# Designing a minibinder for RfaH

The target is the transcription antitermination protein RfaH from Burkholderiales.

Target sequence: MAMNGTTAAWYLVQTKPRQELRAVEQLRNQDFTCFLPTLAVEKLVQGKLEECVEPMFSRYLFIRLDLGRDNWSPVRSTRGVSKLVSFGGRFATLPDDCVAALQSAQEERPRRLFEPGDRVSVIQGPFAGLEGIYQMHDGEARALVLIELMNQPHKLKLAVQMLRKAA

Starting binder: MDIRRILKRIIRRLRRRYRRFKRSGSPSISSSFEEFFERFMKKIEKADDDDEDLEDLLPLLKVMLAVLERLAKRRRR

Backbone model:
């Protein structure tokens, strides 16, 4: 009846802890359009830099619903879903521009483990205990670090696993 | 854990970011986004301190901050 009189919008879904992917999968199996915002983050795995994907907002995803057309009542009972988020007595929505901005964020480069200019501590090797400034890495998990030795700056090439961010 | 103090701090930051975004943005800022943001902020101001929705408000604020940050970057690029 209300097929031509309603407009689809993005709604916010809260998932059960660490079940964002389950919730997305189960909602999509019911032919709902969903968007789970994620970030690419750089992590050190066995001495190599690896790209990992994490949810941008832990426990939250977006679902596209037309409340006047869609049979949306199964959303709350879907495995991995806790609830549709409400605020002020109505389901929370986001405009298309907002969701589009979040979707474009997934196309950005990974969040780096270290950035140029970061202060780092050396935790292994002959330079252990010293601090320096992270300059860059070479893609093979080796870092160029600027370290002051005898009151002179030196650029040292160190394995990334020998570094941690300074407090 | 004083959720009200955390919310007040984040709300102030969000309002500052929005003002900065609005001042630097061209007239091409979506009117639907402006309407949404203003209604959202009004609802927050009306929220009762004893309202059980306060803990659910934090993730909405974080989403809005992330959105504003992304919109600012796209305008610069």
């Amino acid at each position: 009846m209300a097929m031509n009189g309603t407009t689809a919008a993005w709604y916010l879904v809260q998932t059960k802890p660490r079940q964002e992917l389950r919730a997305v999968e189960q909602l999509r199996n019911q032919d709902f359009t969903c968007f789970l915002p994620t970030l690419a983050v750089e992590k050190l795995v066995q001495g190599k830099l690896e790209e990992c994907v994490e949810p941008m907002f832990s426990r939250y995803l977006f679902i596209r619903l037309d409340l006047g057309r869609d049979n949306w009542s199964p959303v709350r009972s879907t495995r991995g879903v806790s609830k549709l988020v409400s605020f002020g007595g109505r389901f929370a929505t986001l405009p298309d521009d907002c969701v589009a901005a979040l979707q474009s964020a997934q196309e950005e480069r990974p969040r780096r483990l270290f950035e140029p200019g970061d202060r780092v501590s050396v935790i292994q090797g002959p330079f252990a205990g010293l601090e320096g400034i992270y300059q860059m890495h070479d893609g093979e998990a080796r870092a160029l670090v600027l370290i002051e030795l005898m009151n002179q700056p030196h650029k040292l090439k160190l394995a990334v696993q020998m570094l941690r961010k300074a407090a | 854990m004083d959720i009200r103090r955390i919310l007040k701090r984040i709300i102030r930051r969000l309002r500052r970011r929005y003002r900065r975004f609005k001042r630097s943005g061209s007239p091409s800022i979506s009117s639907s986004f402006e309407e949404f943001f203003e209604r959202f902020m009004k609802k927050i101001e009306k929220a009762d301190d004893d309202d059980e929705d306060l803990e659910d408000l934090l993730p909405l604020l974080k989403v809005m901050l992330a959105v504003l940050e992304r919109l600012a970057k796209r305008r610069r690029r």

All structures and binding outcomes here are computed, and none has been tested experimentally.

## F to Y at position 36, R to Q at position 70

Problem: Binder F36, in helix 2, rests on target L94 and P95. Binder R70, in helix 3, lies against target A101 and A105, near the like-charged R111. What do these swaps do?

Solution: Predicted affinity increases, making this variant the current lead. Y36 adds a hydrogen bond to the target T93 backbone, and Q70 adds one to target E108. These bonds and reduced charge repulsion may all contribute.

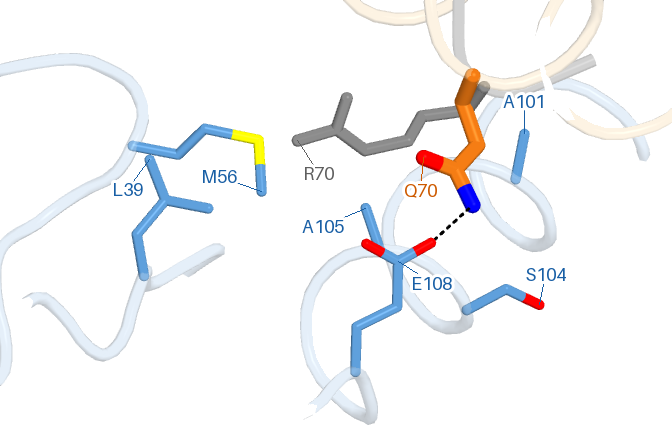
R to Q at position 70 near target A101, A105 and E108, with the old side chain gray, the new orange and the target blue. In every panel, a dashed line is a polar contact in that particular model; only those that persist from model to model count as bonds in the text.

## L to I at position 71

Problem: Binder L71, in helix 3, contacts target A101. Can its isomer substitute?

Solution: Predicted binding is reduced. I71 only grazes A101, and binder Y36 loses target L94. Branching nearer the backbone probably shortens the side chain's reach.

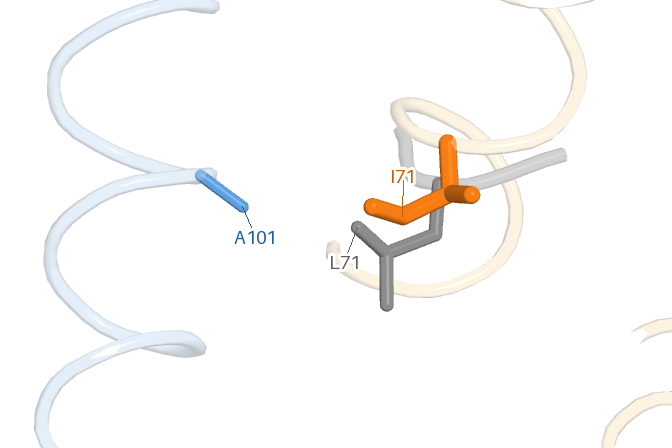
L to I at position 71, beside target A101.

## K to E at position 43, E to S at 52, V to Q at 63, V to L at 67

Problem: Binder K43 touches target F87, while loop residue E52 has no steady partner. Binder V63 meets target F57, F62 and L94, and V67 meets C98 and L102. How does the variant fare?

Solution: It ranks far lower, with no reliable placement on the target. Polar Q63 among hydrophobic residues and crowding by L67 are both plausible causes.

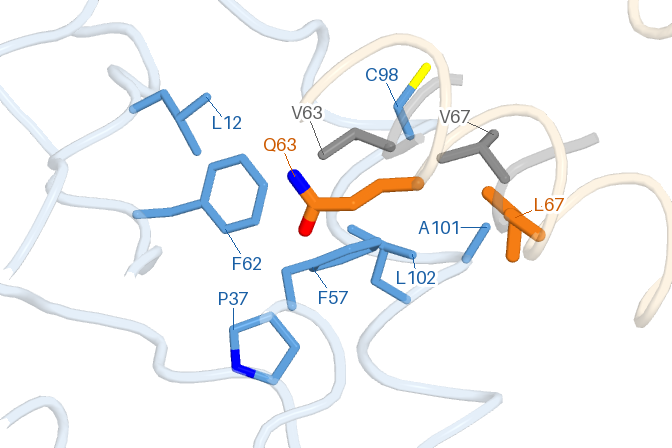
V to Q at position 63 and V to L at 67, overlaid on the earlier pose near target F57, F62, C98 and L102.

## Y to F at position 36, P to A at 59, L to W at 60, Q to K at 70

Problem: Binder Y36 and Q70 hydrogen-bond to target T93 and E108. In helix 3, P59 touches target Y60, and L60 sits against target L12, F87 and A92. What follows?

Solution: Predicted affinity decreases sharply, and the pose becomes uncertain. Tryptophan may be too bulky, though removing the Y36 hydroxyl could also matter.

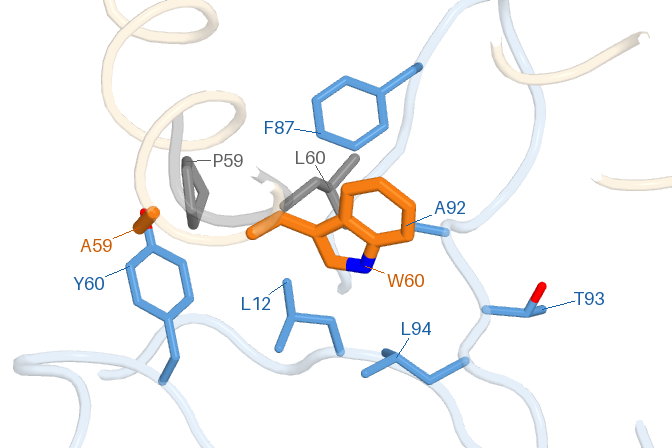
L to W at position 60 and P to A at 59, near target L12, Y60 and F87.

## P to W at position 59, L to I at position 60

Problem: Binder P59 and L60 cover target Y60, L12, F87 and A92. How does this patch take different hydrophobic shapes?

Solution: The variant is predicted to bind more weakly. W59 adds target F57, but I60 keeps only L12, suggesting that leucine fits better.

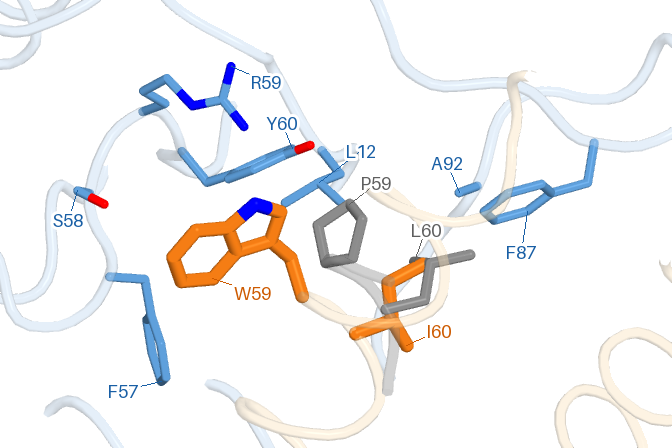
L to I at position 60 and P to W at 59, near target L12, F57, Y60 and F87.

## L to I at position 57, A to M at 66, V to L at 67, K to Y at 73

Problem: Along helix 3, binder L57 touches target F87, A66 touches target F57, V67 meets C98 and L102, and K73 forms a salt bridge with E108. What happens?

Solution: Predicted binding is greatly reduced, and the binder shifts. L67 loses C98, while Y73 trades the salt bridge for contact with target R111. Extra bulk at 66 and 67 may displace the helix.

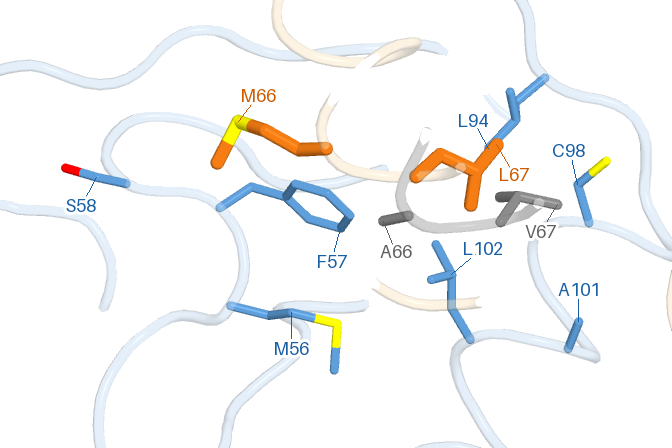
V to L at position 67 and A to M at 66, near target F57, C98 and L102.

## F to H at position 33, Y to F at 36, E to I at 52, K to V at 73

Problem: Binder F33, in helix 2, contacts target C98. Binder Y36 bonds to target T93, K73 pairs with E108, and E52 is free. Where does this variant rank?

Solution: It ranks lower. H33 gains a hydrogen bond to target D97, but this apparently cannot offset losing the C98 contact, the T93 bond and the salt bridge.

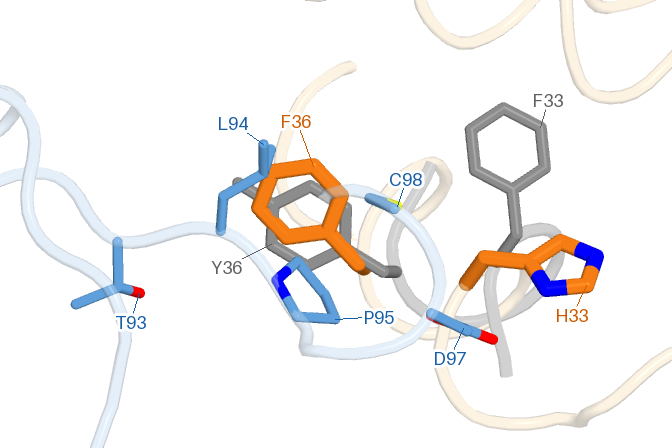
Y to F at position 36 and F to H at 33, near target T93, D97 and C98.

## K to N at position 62, V to A at position 63

Problem: In helix 3, binder K62 brushes target F57, while V63 rests on target F57, F62 and L94. What do shorter side chains do?

Solution: The pair is predicted to weaken binding greatly. No dependable pose emerges, so contacts cannot show why.

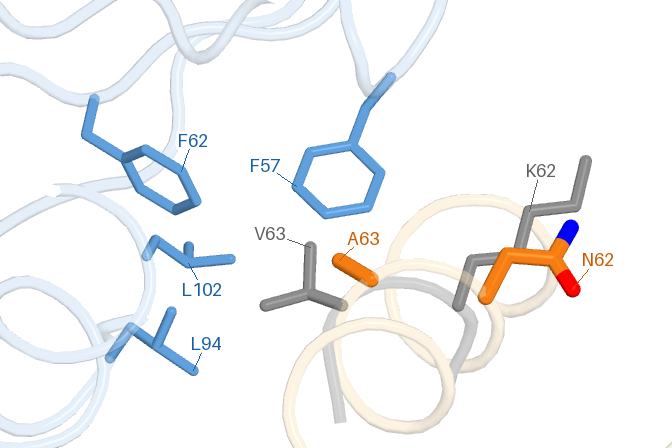
V to A at position 63 and K to N at 62, near target F57, F62 and L94.

## V to A at position 63

Problem: Binder V63 still occupies that hydrophobic patch. What does this swap do alone?

Solution: Predicted binding is improved, and the variant becomes the current lead. A63 meets target L94, C98 and L102. Binder S30, E55 and D56 gain polar contacts with target D97, R59 and Q14, respectively. The smaller side chain may let the helix settle differently.

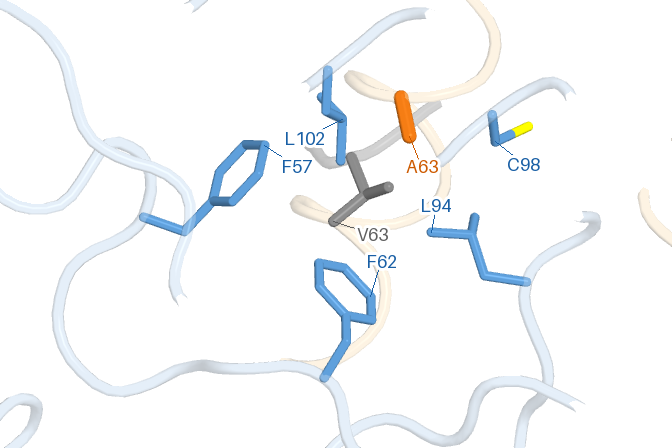
V to A at position 63, among target F57, L94, C98 and L102.

## S to H at position 32, D to I at 56, P to F at 59, K to R at 73

Problem: Binder S32 skims target D97. Binder D56 hydrogen-bonds to target Q14 and Y60 and pairs with K83. Binder P59 touches target L12, F57 and Y60, and K73 pairs with E108. What results?

Solution: The variant ranks much lower, and its pose moves. F59 adds target F62, but I56 retains only target V85 and R73 scarcely reaches E108. The lost polar bonds probably outweigh the added packing.

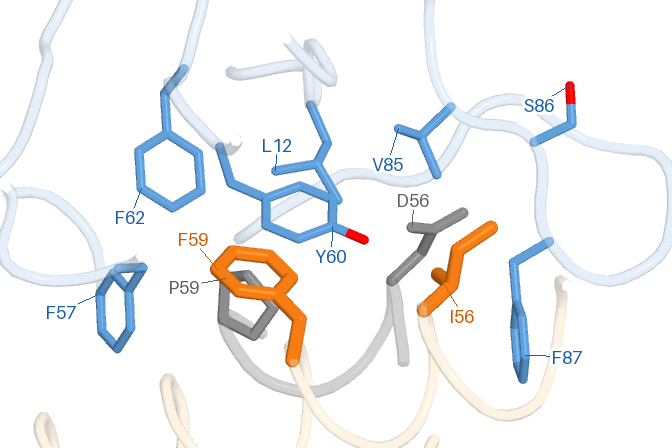
D to I at position 56 and P to F at 59, near target F57, Y60 and V85.

## F to M at position 33, K to N at position 62

Problem: Binder F33 and K62 lean on target C98 and F57, respectively. How do their replacements fare?

Solution: Predicted affinity decreases steeply. M33 finds no steady partner, N62 hardly touches F57, and binder D53 loses its salt bridge to target K83. The interface seems to loosen in several places.

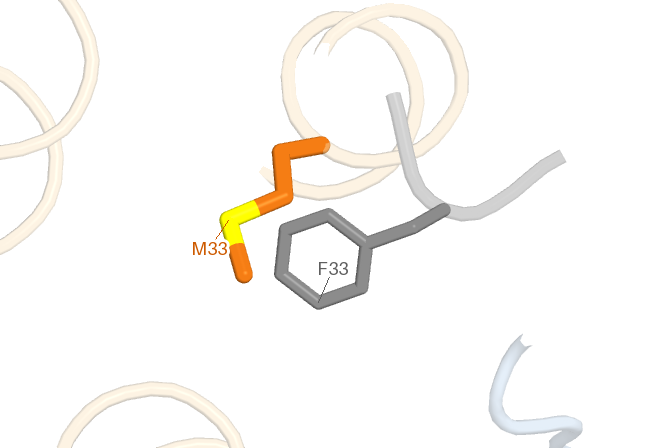
F to M at position 33, with the old binder overlaid on the new pose and no target residue close enough to draw.

## S to F at position 28, P to A at position 59

Problem: Binder S28, in a loop, has no steady contact, while P59 touches target L12, F57 and Y60. What changes?

Solution: Predicted binding is reduced. F28 finds no partner, A59 keeps only Y60, and the bond from binder S30 to target D97 disappears. Either swap could be responsible.

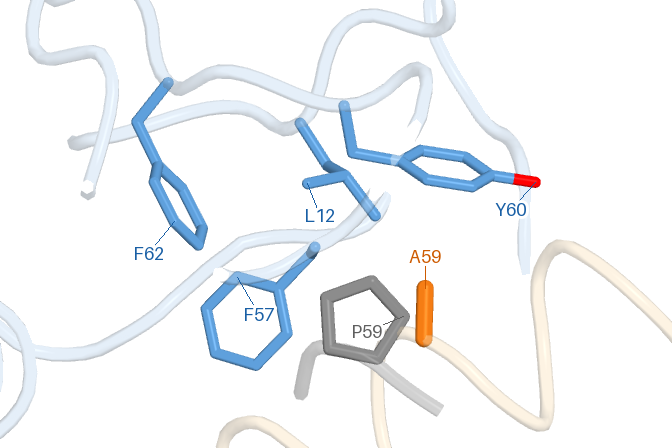
P to A at position 59, near target L12, F57 and Y60.

## S to T at position 30

Problem: Binder S30, in the loop before helix 2, hydrogen-bonds to target D97. Does an added methyl group matter?

Solution: The variant is predicted to bind far more weakly. T30 makes no steady contact, and binder A63 loses target L94. In this setting, the methyl may hinder the hydroxyl's approach.

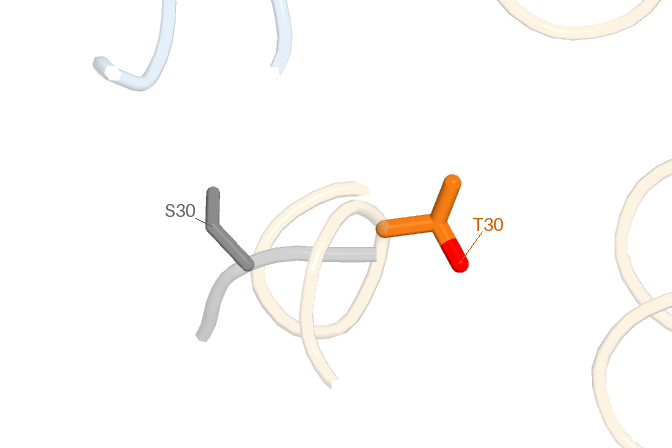
S to T at position 30, with the old binder overlaid on the new pose and no target residue close enough to draw.

## F to M at position 33, F to M at 40, L to Y at 57, K to N at 62

Problem: Binder F33 meets target C98, F40 and L57 both meet F87, and K62 meets target F57. What does this combination do?

Solution: It is predicted to strengthen binding and becomes the current lead. M33 touches target D97 and C98, and N62 keeps F57. M40 lacks a steady partner, but binder D56 and L60 join Y57 against F87. Since M33 and N62 ranked far lower as a pair, the swaps at 40 or 57 probably accommodate them.

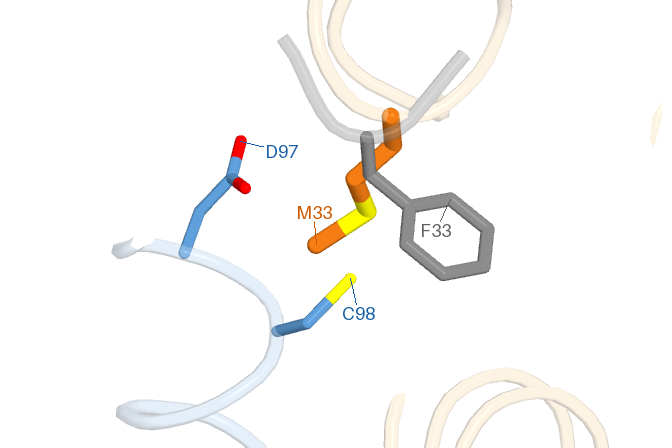
F to M at position 33 near target D97 and C98, with the old binder overlaid on the new pose.

## E to S at position 34, K to R at 42, P to A at 59, A to V at 66

Problem: Binder E34 and K42, in helix 2, have no steady target partners. Binder P59 touches target F57 and Y60, and A66 grazes L102. What is the outcome?

Solution: The variant ranks higher and takes over as the current lead. S34 and R42 stay free, A59 keeps Y60, and V66 packs against target F57 and L102. Valine may fill a gap, although its effect is not isolated.

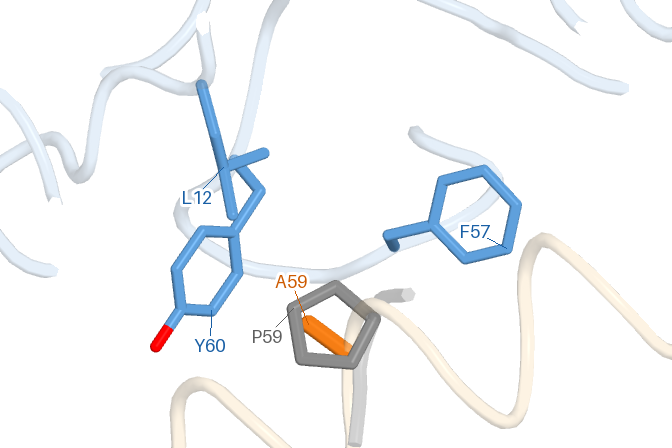
P to A at position 59, near target L12, F57 and Y60.

## V to L at position 67

Problem: Binder V67 nestles against target C98, A101 and L102. How does one more carbon affect it?

Solution: Predicted affinity decreases drastically, leaving no trustworthy pose. All the variants carrying L67 rank far lower, suggesting a site too tight for leucine.

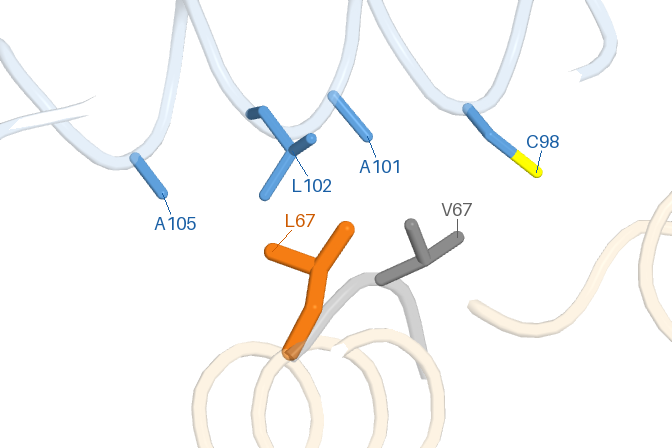
V to L at position 67, near target C98, A101 and L102.

## S to T at position 30

Problem: Binder S30 still bonds to target D97. What does threonine do in the current lead?

Solution: Predicted binding is essentially unchanged, so S30 stays. This time T30 keeps the hydrogen bond, suggesting that its fit depends on the rest of the binder.

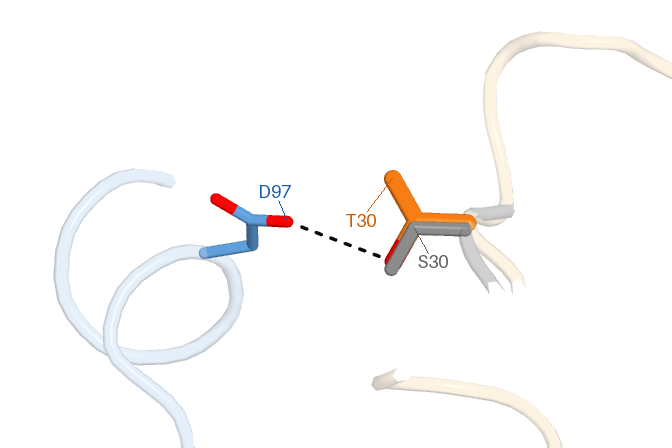
S to T at position 30, beside target D97.

## What the target wants

The best design is the lead that introduced S34, R42, A59 and V66. It ranks far higher than the start, with a confidently predicted interface.

Final binder: MDIRRILKRIIRRLRRRYRRFKRSGSPSISSSMSEYFERMMRKIEKADDDDEDLEDYLALLNAMLVVLEQLAKRRRR

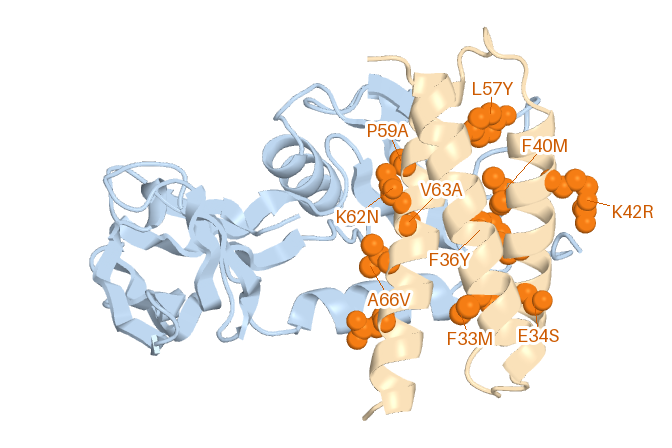
The final complex, with the target pale blue, the binder pale orange and side chains that differ from the start as orange spheres.

The predictions favor compact hydrophobic side chains on helix 3: binder A63 and V66 against target F57, V67 against C98, A101 and L102, and L60 against L12 and F87. Binder M40 and Y57 also meet target F87, while M33 covers C98.

Around this core, they favor matched polar groups: binder S30 for target D97, Y36 for the T93 backbone, D56 for Y60 and K83, and Q70 and K73 for E108.

They disfavor leucine at binder position 67 and isoleucine at 71. Large aromatics at 59, replacements for L60, and loss of the Y36 hydroxyl or D56 charge also look risky, though these appear only alongside other swaps. Swaps at 30, 33 and 62 seem to depend on context and need judging within the whole design.